The surface covered by this antibody Fv combines one face of a helix with short strands and the loops around them. It belongs to a bacterial RNA-binding S4 domain-containing protein, and it offers small hydrophobic side chains, exposed backbone at several glycines, and scattered polar and charged groups.

Target sequence: MEEIRITTEYIKLDALLKLCGVVITGGQAKAAIQDGHVQVNGELCTMRGRKIRAGDSVQVAGRGFKVEKCL

Starting binder: VH: QITLKESGPTLVKPTQTLTLTCTFSGFSLSTSAVEVSWIRQPPGKALEWLALIFLRIKLTNNPSLKSRLTVTKDTSKNQVVLTMTNMDPVDTATYYCARAFKGSTFDYWGQGTLVTVSS VL: DIQMTQSPSSLSTSVGDRVTITCRASQGIYKRLAWYQQKPGKAPKLLIYEASKLQSGVASRFSGSGSGTDFTFTISSLQPEDVATYFCQQTLDHPGTFGQGTKLEIK

Computed backbone of the complex, before any changes:
């Protein structure tokens, strides 16, 4: 489980996938999310604008990311 | 119509490297965010997941096979390629490529190709 | 790894009978479970995904239920063409692990 630290209240799911290096473009992020390849807290999520906050876990094709807050 | 087809040798000798190619029709790897897995089934035995490729993610099986497996894609040829080194008779199986749907559930499978490892 | 324990390993029953097959996961997997049918010499065919959702083009006599660790697959009225091996698969974590299968036969 990789840690991803954010300084804001949340990050949108599509932006998170780009931040993690899973995808290069917003179009790839959209396709990955809408085609059911992404889980948030163990549930499939098809909404690219889903707000991801500290404490949330995101999984894409078996790679897991735990979102944490910076100080 | 979406189809997948495995191709490669059907007979390999122990210690040789197996290279299998999965060719897609009915959609494009270059324009689609498609997750593809390789799965094998020894005769009369359960399915065993080997590897996947999805965008920049590549995963392989547990440590016992991890060092032997490489998965790549060639979007210009609409292909995904599995390479498995140091083949052994216990690796004799039907090898499938499959498209993932809804979180690694496989809705499209190739017909499979039987690979026999024998001297 | 999440281990899948499937039962029974084989089943012989009559046309028209209700068939029940179970899978148990070694840890909670929410509803991240799929069921496949495999006929001899053929690739698996997806029947059920997310524990209970019927794949497009699959007959309505097939159904699935469960969540967490205990899952059930049901054929409401067995037909001759349903002779096959049936597998569950957990789809929560990688590697996605399969049950060992249930061989279904008609006596």
């Amino acid at each position: 489980m990789e840690e991803i630290r954010i300084t804001t209240e949340y990050i949108k799911l599509d932006a998170l996938l780009k931040l993690c290096g899973v995808v290069i473009t917003g179009g790839q992020a959209k396709a990955a999310i809408q085609d059911g390849h992404v889980q948030v807290n163990g549930e499939l999520c098809t909404m690219r604008g889903r707000k991801i906050r500290a404490g949330d876990s995101v999984q894409v094709a078996g790679r897991g990311f735990k979102v944490e807050k910076c100080l | 119509q979406i189809t997948l087809k495995e191709s490669g040798p059907t007979l390999v000798k122990p210690t040789q490297t197996l290279t299998l190619t999965c060719t897609f029709s009915g959609f494009s790897l270059s324009t689609s965010a498609v997750e593809v897995s390789w799965i094998r089934q020894p005769p009369g035995k359960a399915l065993e997941w080997l590897a996947l490729i999805f965008l920049r993610i590549k995963l392989t099986n547990n440590p016992s096979l991890k060092s032997r497996l490489t998965v790549t894609k060639d979007t210009s040829k609409n292909q995904v390629v599995l390479t498995m080194t140091n083949m052994d008779p216990v690796d004799t199986a039907t090898y499938y490529c499959a498209r993932a749907f809804k979180g690694s559930t496989f809705d499209y499978w190739g017909q499979g190709t039987l690979v026999t490892v024998s001297s | 790894d999440i281990q899948m324990t499937q039962s029974p390993s084989s089943l012989s029953t009559s046309v028209g009978d209700r068939v029940t097959i179970t899978c148990r996961a070694s840890q909670g997997i929410y509803k991240r479970l799929a069921w496949y049918q495999q006929k001899p010499g053929k690739a698996p065919k997806l029947l059920i995904y997310e524990a209970s959702k019927l794949q497009s083009g699959v007959a309505s006599r097939f159904s699935g239920s469960g969540s967490g660790t205990d899952f059930t697959f049901t054929i409401s009225s067995l037909q001759p063409e349903d002779v096959a091996t049936y597998f569950c698969q957990q789809t929560l974590d990688h590697p996605g692990t399969f049950g060992q299968g249930t061989k279904l036969e008609i006596k």

All structures and binding outcomes described here were estimated by computation, and none has been measured. Residues are numbered sequentially along each chain, without an antibody numbering scheme. Each design was built on and compared with the baseline, meaning the best design up to that point.

In the starting model, the CDR-H2 loop covered a largely hydrophobic patch, with heavy-chain F54 lying against target A32, H37, V60 and A61. Heavy-chain E35 hydrogen-bonded to target H37, and the CDR-H3 backbone bonded to that of target G36. The light chain met target G42, L44, Q59 and G62.

## Design 1: heavy-chain A33T

Heavy-chain A33T left predicted affinity about the same. In CDR-H1, the alanine had rested against target A31 and used its backbone to hydrogen-bond to target H37. Threonine kept both contacts and added a hydrogen bond to target D35, while light-chain E50 lost contact with target L44. A new hydrogen bond often gains little, because both partners must give up bonds to water. The starting design remained the baseline.

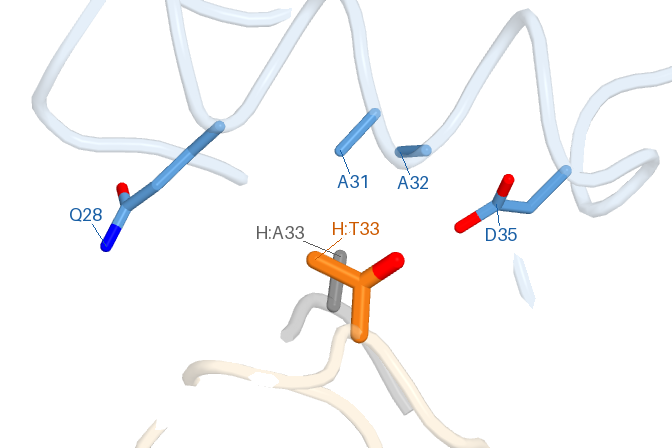
Heavy-chain A33T is shown with the old side chain in gray, the new one in orange, and target Q28, A31, A32 and D35 in blue. Dashes in these pictures mark polar contacts in a single prediction; a bond that most other predictions lack is treated as absent in the text.

## Design 2: heavy-chain E35N + light-chain R32F

The design carrying heavy-chain E35N + light-chain R32F was predicted to bind worse and was set aside. The glutamate had bonded to target H37 and touched target A61, while the CDR-L1 arginine lay against target L44. The variant could not be placed reliably on the target, so its contacts were unknown. The shorter, neutral asparagine may have failed to hold the histidine, but either mutation could have been responsible.

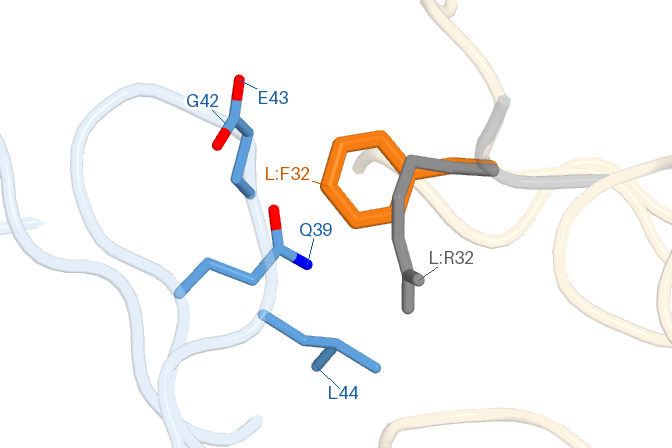
Light-chain R32F, overlaid on the earlier design's pose, is shown with target Q39, G42, E43 and L44.

## Design 3: light-chain T91L

The predicted effect of light-chain T91L was neutral. Threonine at this CDR-L3 position had only grazed target Q39, and leucine formed a hydrogen bond to it. That bond came from the binder's backbone, so the larger hydrophobic side chain apparently found nothing on the target to cover. The mutation was not kept.

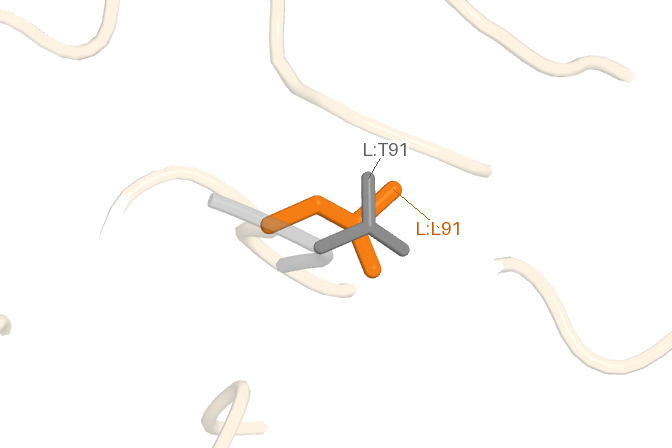
Light-chain T91L is shown with no target residue near enough to be drawn.

## Design 4: light-chain L92I

With light-chain L92I, the modelled interface was about as good as before. Leucine had sat at the edge of contact with target Q39, G42 and Q59, whereas isoleucine hydrogen-bonded to Q59 through its backbone. The two residues share their size and hydrophobicity, which may explain why the exchange mattered so little. The baseline stayed as it was.

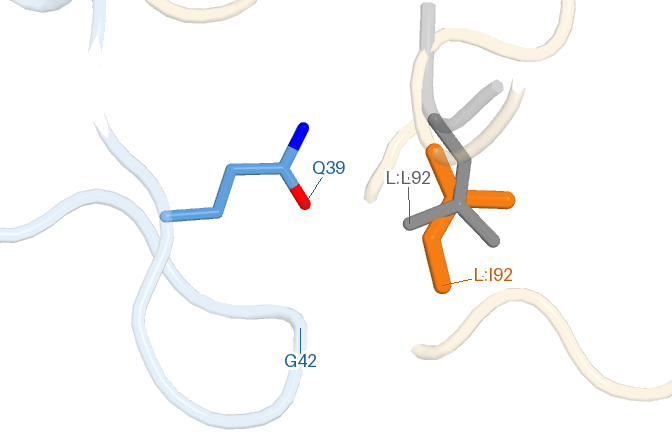
Light-chain L92I appears beside target Q39 and G42.

## Design 5: heavy-chain I57R + L59I

Predicted affinity decreased with heavy-chain I57R + L59I, and neither mutation was kept. In CDR-H2, heavy-chain I57 had nestled against target V22, V60 and R63, and heavy-chain L59 against target G62. The variant gave no dependable binding geometry. An arginine would plausibly be uncomfortable beside two valines and another positive charge, although this design alone could not separate the two mutations.

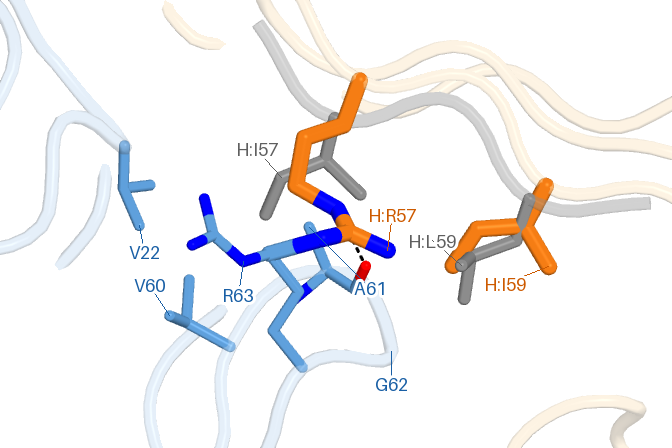
Heavy-chain I57R + L59I is shown with target V22, V60, A61, G62 and R63.

## Design 6: heavy-chain I57Y

Heavy-chain I57Y was predicted to bind about as well as the baseline. Tyrosine kept the contact with target R63 but exchanged target V22 and V60 for A61. Nearby, heavy-chain F54 picked up target V22 and heavy-chain L55 reached target V23, while heavy-chain E35 lost its hydrogen bond to target H37. The aromatic ring seemed to be accommodated through gains and losses that roughly cancelled, and isoleucine stayed.

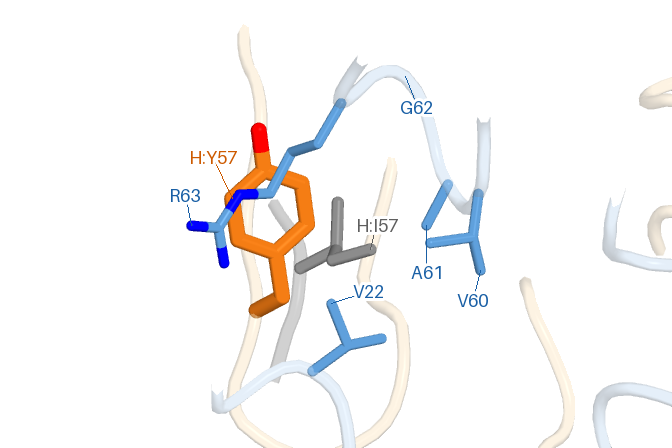
Heavy-chain I57Y is drawn with target V22, V60, A61, G62 and R63.

## Design 7: heavy-chain R56K + light-chain Y30N

Combining heavy-chain R56K + light-chain Y30N made no appreciable difference to predicted affinity. Lysine preserved the arginine's positive charge and its contact with target I24. In CDR-L1, the tyrosine's packing against target G42 gave way to a hydrogen bond from asparagine to that glycine's backbone. Heavy-chain K102 also gained a main-chain bond with target D35. These polar additions brought no evident net benefit, and the pair was not carried forward.

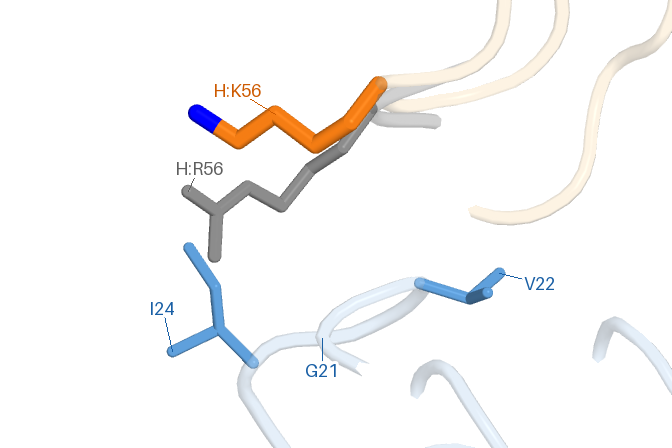
Heavy-chain R56K is shown near target G21, V22 and I24.

## Design 8: heavy-chain A33N

For heavy-chain A33N, the predicted effect was negligible. Alanine had contacted target A31 and bonded through its backbone to target H37, but asparagine only brushed them. Loosening these contacts had no clear cost, suggesting that this position carried little of the interface. The baseline kept its alanine.

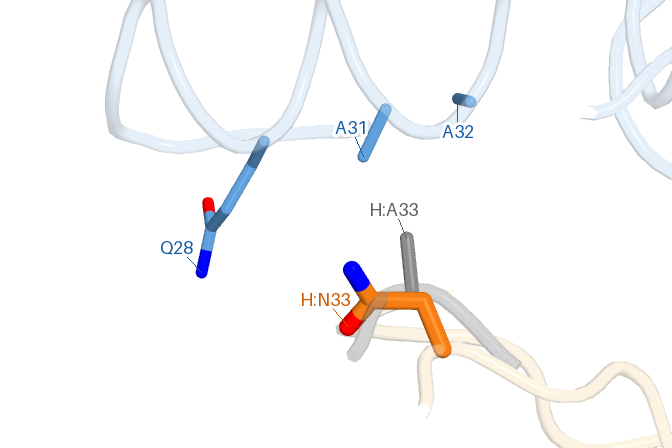
Heavy-chain A33N appears with target Q28, A31 and A32.

## Design 9: heavy-chain L59E

Predicted affinity held steady with heavy-chain L59E. The leucine's contact with target G62 was replaced by a salt bridge from glutamate to target R63. Charge pairs at a protein surface compete with water, so the bridge may only have made up for the lost packing. The mutation was not adopted.

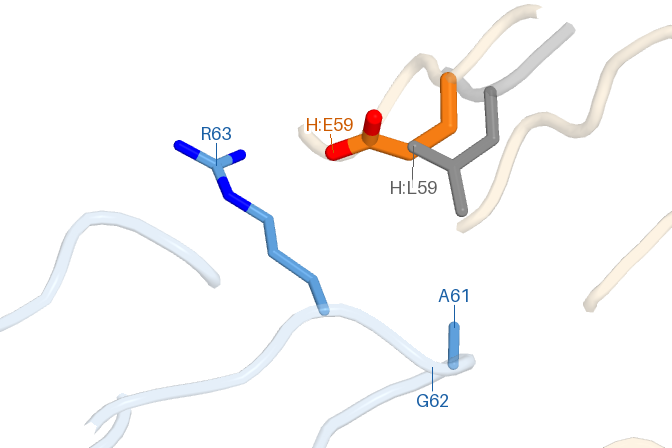
Heavy-chain L59E is shown beside target A61, G62 and R63.

## Design 10: heavy-chain L59I

On its own, heavy-chain L59I left the modelled interface no better or worse, and the baseline was unchanged. Isoleucine lay against target G62 just as leucine had. This helped to interpret Design 5: since L59I was tolerated alone, the loss there probably came from heavy-chain I57R, by itself or in combination.

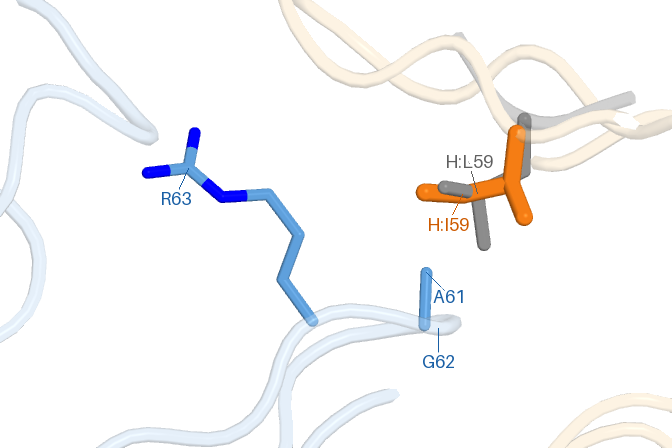
Heavy-chain L59I is drawn with target A61, G62 and R63.

## Design 11: heavy-chain L52V

Heavy-chain L52V was predicted to bind far better and became the new baseline. Leucine and valine each made only glancing contact with target A61, so direct contacts did not explain the size of the gain. Farther along CDR-H2, however, heavy-chain R56 formed a backbone-to-backbone hydrogen bond with target V22. One possible reading is that the smaller, beta-branched valine let the loop settle more favorably on the target. A residue can matter through the way it positions its neighbors.

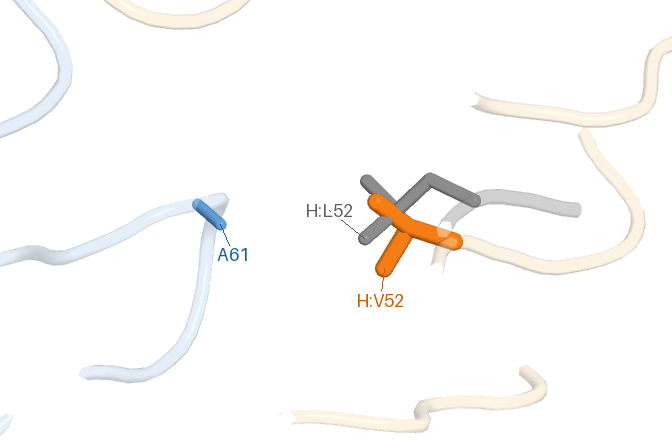
Heavy-chain L52V is shown with target A61.

## Design 12: heavy-chain A33T + G103L

With heavy-chain A33T + G103L added to L52V, the modelled interface improved, and both mutations joined the baseline. Threonine rested against target Q28 and A31, in place of the alanine's backbone bond to target H37. In CDR-H3, leucine kept the glycine's main-chain bond with target G36 and added side-chain contacts with target V38, Q39 and L44. Elsewhere, the backbone of light-chain L92 bonded to target Q39, and heavy-chain K102 lost its packing against target L44.

Leucine plausibly covered a partly hydrophobic patch that glycine had left open. A33T had been neutral in Design 1, which fits that reading, but its baseline and contacts differed there and G103L was never tried alone. The gain therefore belonged to the pair.

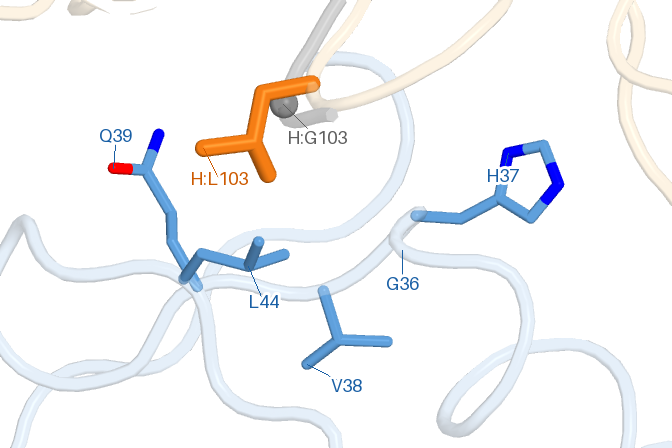
Heavy-chain G103L appears among target G36, H37, V38, Q39 and L44.

## Design 13: heavy-chain E35L + K102G

The predicted effect of heavy-chain E35L + K102G was strongly negative, and the pair was dropped. The glutamate had bonded to target H37 and touched target A61, whereas the lysine only skimmed target D35, G36 and L44. No trustworthy model of the new complex emerged. Leucine's side chain cannot hydrogen-bond, and glycine may have made CDR-H3 too flexible. Both designs that replaced heavy-chain E35 lost ground, which cast suspicion on that change, though each carried a second mutation.

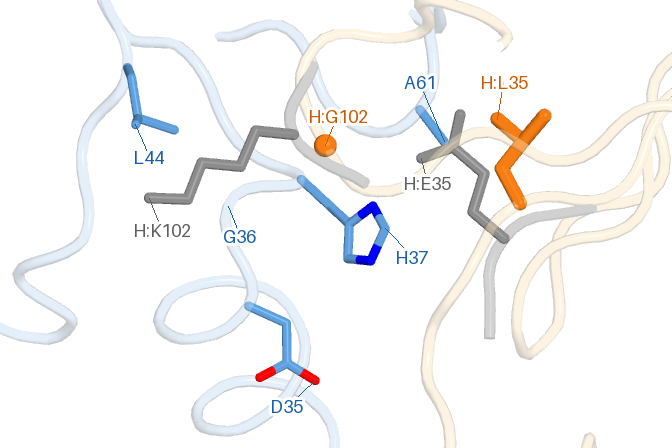
Heavy-chain E35L + K102G is shown with target D35, G36, H37, L44 and A61.

## Design 14: light-chain Y30K

Light-chain Y30K increased predicted affinity and was carried forward. In this baseline the tyrosine had scarcely reached target G42. Lysine lay against that glycine and hydrogen-bonded to the backbone of target N41, while light-chain R32 gained a salt bridge with target E43. A long, flexible, positive side chain may suit a loop that presents backbone carbonyls beside an acidic residue. Asparagine had also bonded to this loop in the neutral Design 7, so a hydrogen bond alone was probably not the whole explanation.

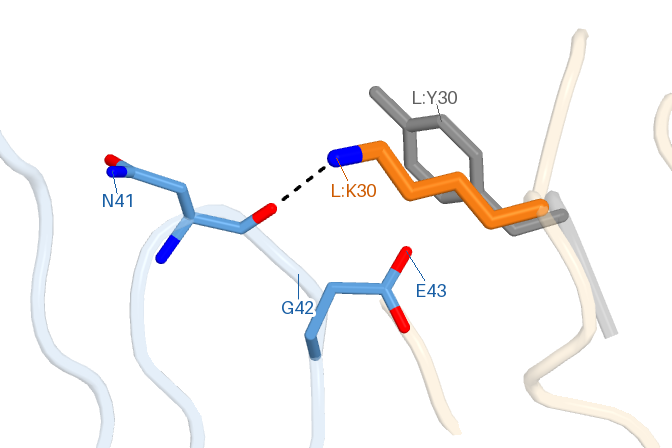
Light-chain Y30K is drawn beside target N41, G42 and E43.

## Design 15: light-chain L92T

After light-chain L92T, the modelled interface deteriorated, so leucine was retained. It had lain against target G42 and bonded through its backbone to target Q39 and Q59, whereas threonine made only faint contact with those glutamines. Light-chain K30 also lost its packing against target G42, although heavy-chain L55 gained contact with target V23. Since isoleucine had been tolerated earlier, hydrophobic bulk here may help hold the CDR-L3 backbone in place.

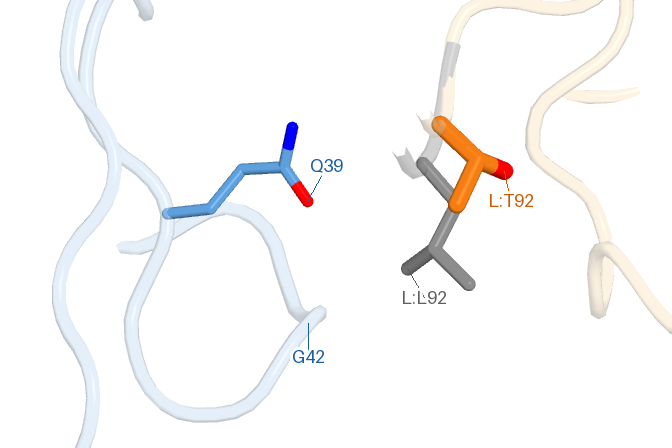
Light-chain L92T is shown with target Q39 and G42.

## The final design and the target's preferences

Design 14 ranked highest overall and was predicted to bind far better than the start. It carried heavy-chain A33T + L52V + G103L and light-chain Y30K.

Final binder: VH: QITLKESGPTLVKPTQTLTLTCTFSGFSLSTSTVEVSWIRQPPGKALEWLAVIFLRIKLTNNPSLKSRLTVTKDTSKNQVVLTMTNMDPVDTATYYCARAFKLSTFDYWGQGTLVTVSS VL: DIQMTQSPSSLSTSVGDRVTITCRASQGIKKRLAWYQQKPGKAPKLLIYEASKLQSGVASRFSGSGSGTDFTFTISSLQPEDVATYFCQQTLDHPGTFGQGTKLEIK

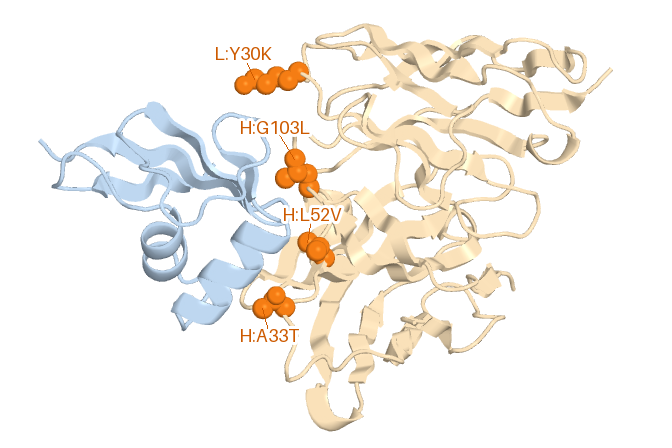
The whole final complex is shown with the target in pale blue, the binder in pale orange, and the side chains that differ from the start as orange spheres.

The predictions favored a hydrophobic CDR-H2 face, with aromatic heavy-chain F54 over target A32, H37, V60 and A61, and heavy-chain I57 against target V22, V60 and R63. The clearest single preference was for the compact valine over leucine at heavy-chain 52. They also favored keeping heavy-chain E35 beside target H37 and, together with heavy-chain T33, placing leucine at heavy-chain 103 over target V38, Q39 and L44. On the light chain, they favored positive K30 and R32 along the target loop from N41 to E43, and a bulky aliphatic residue at position 92 with its backbone bonded to target Q39 and Q59.

Heavy-chain 33 and 59 accepted varied side chains, and an extra hydrogen bond or salt bridge there did not by itself raise predicted affinity. The predictions argued against a small polar residue at light-chain 92. Less certainly, because the evidence came from paired mutations, they also argued against arginine at heavy-chain 57 and against replacing heavy-chain E35, at least alongside light-chain R32F or heavy-chain K102G.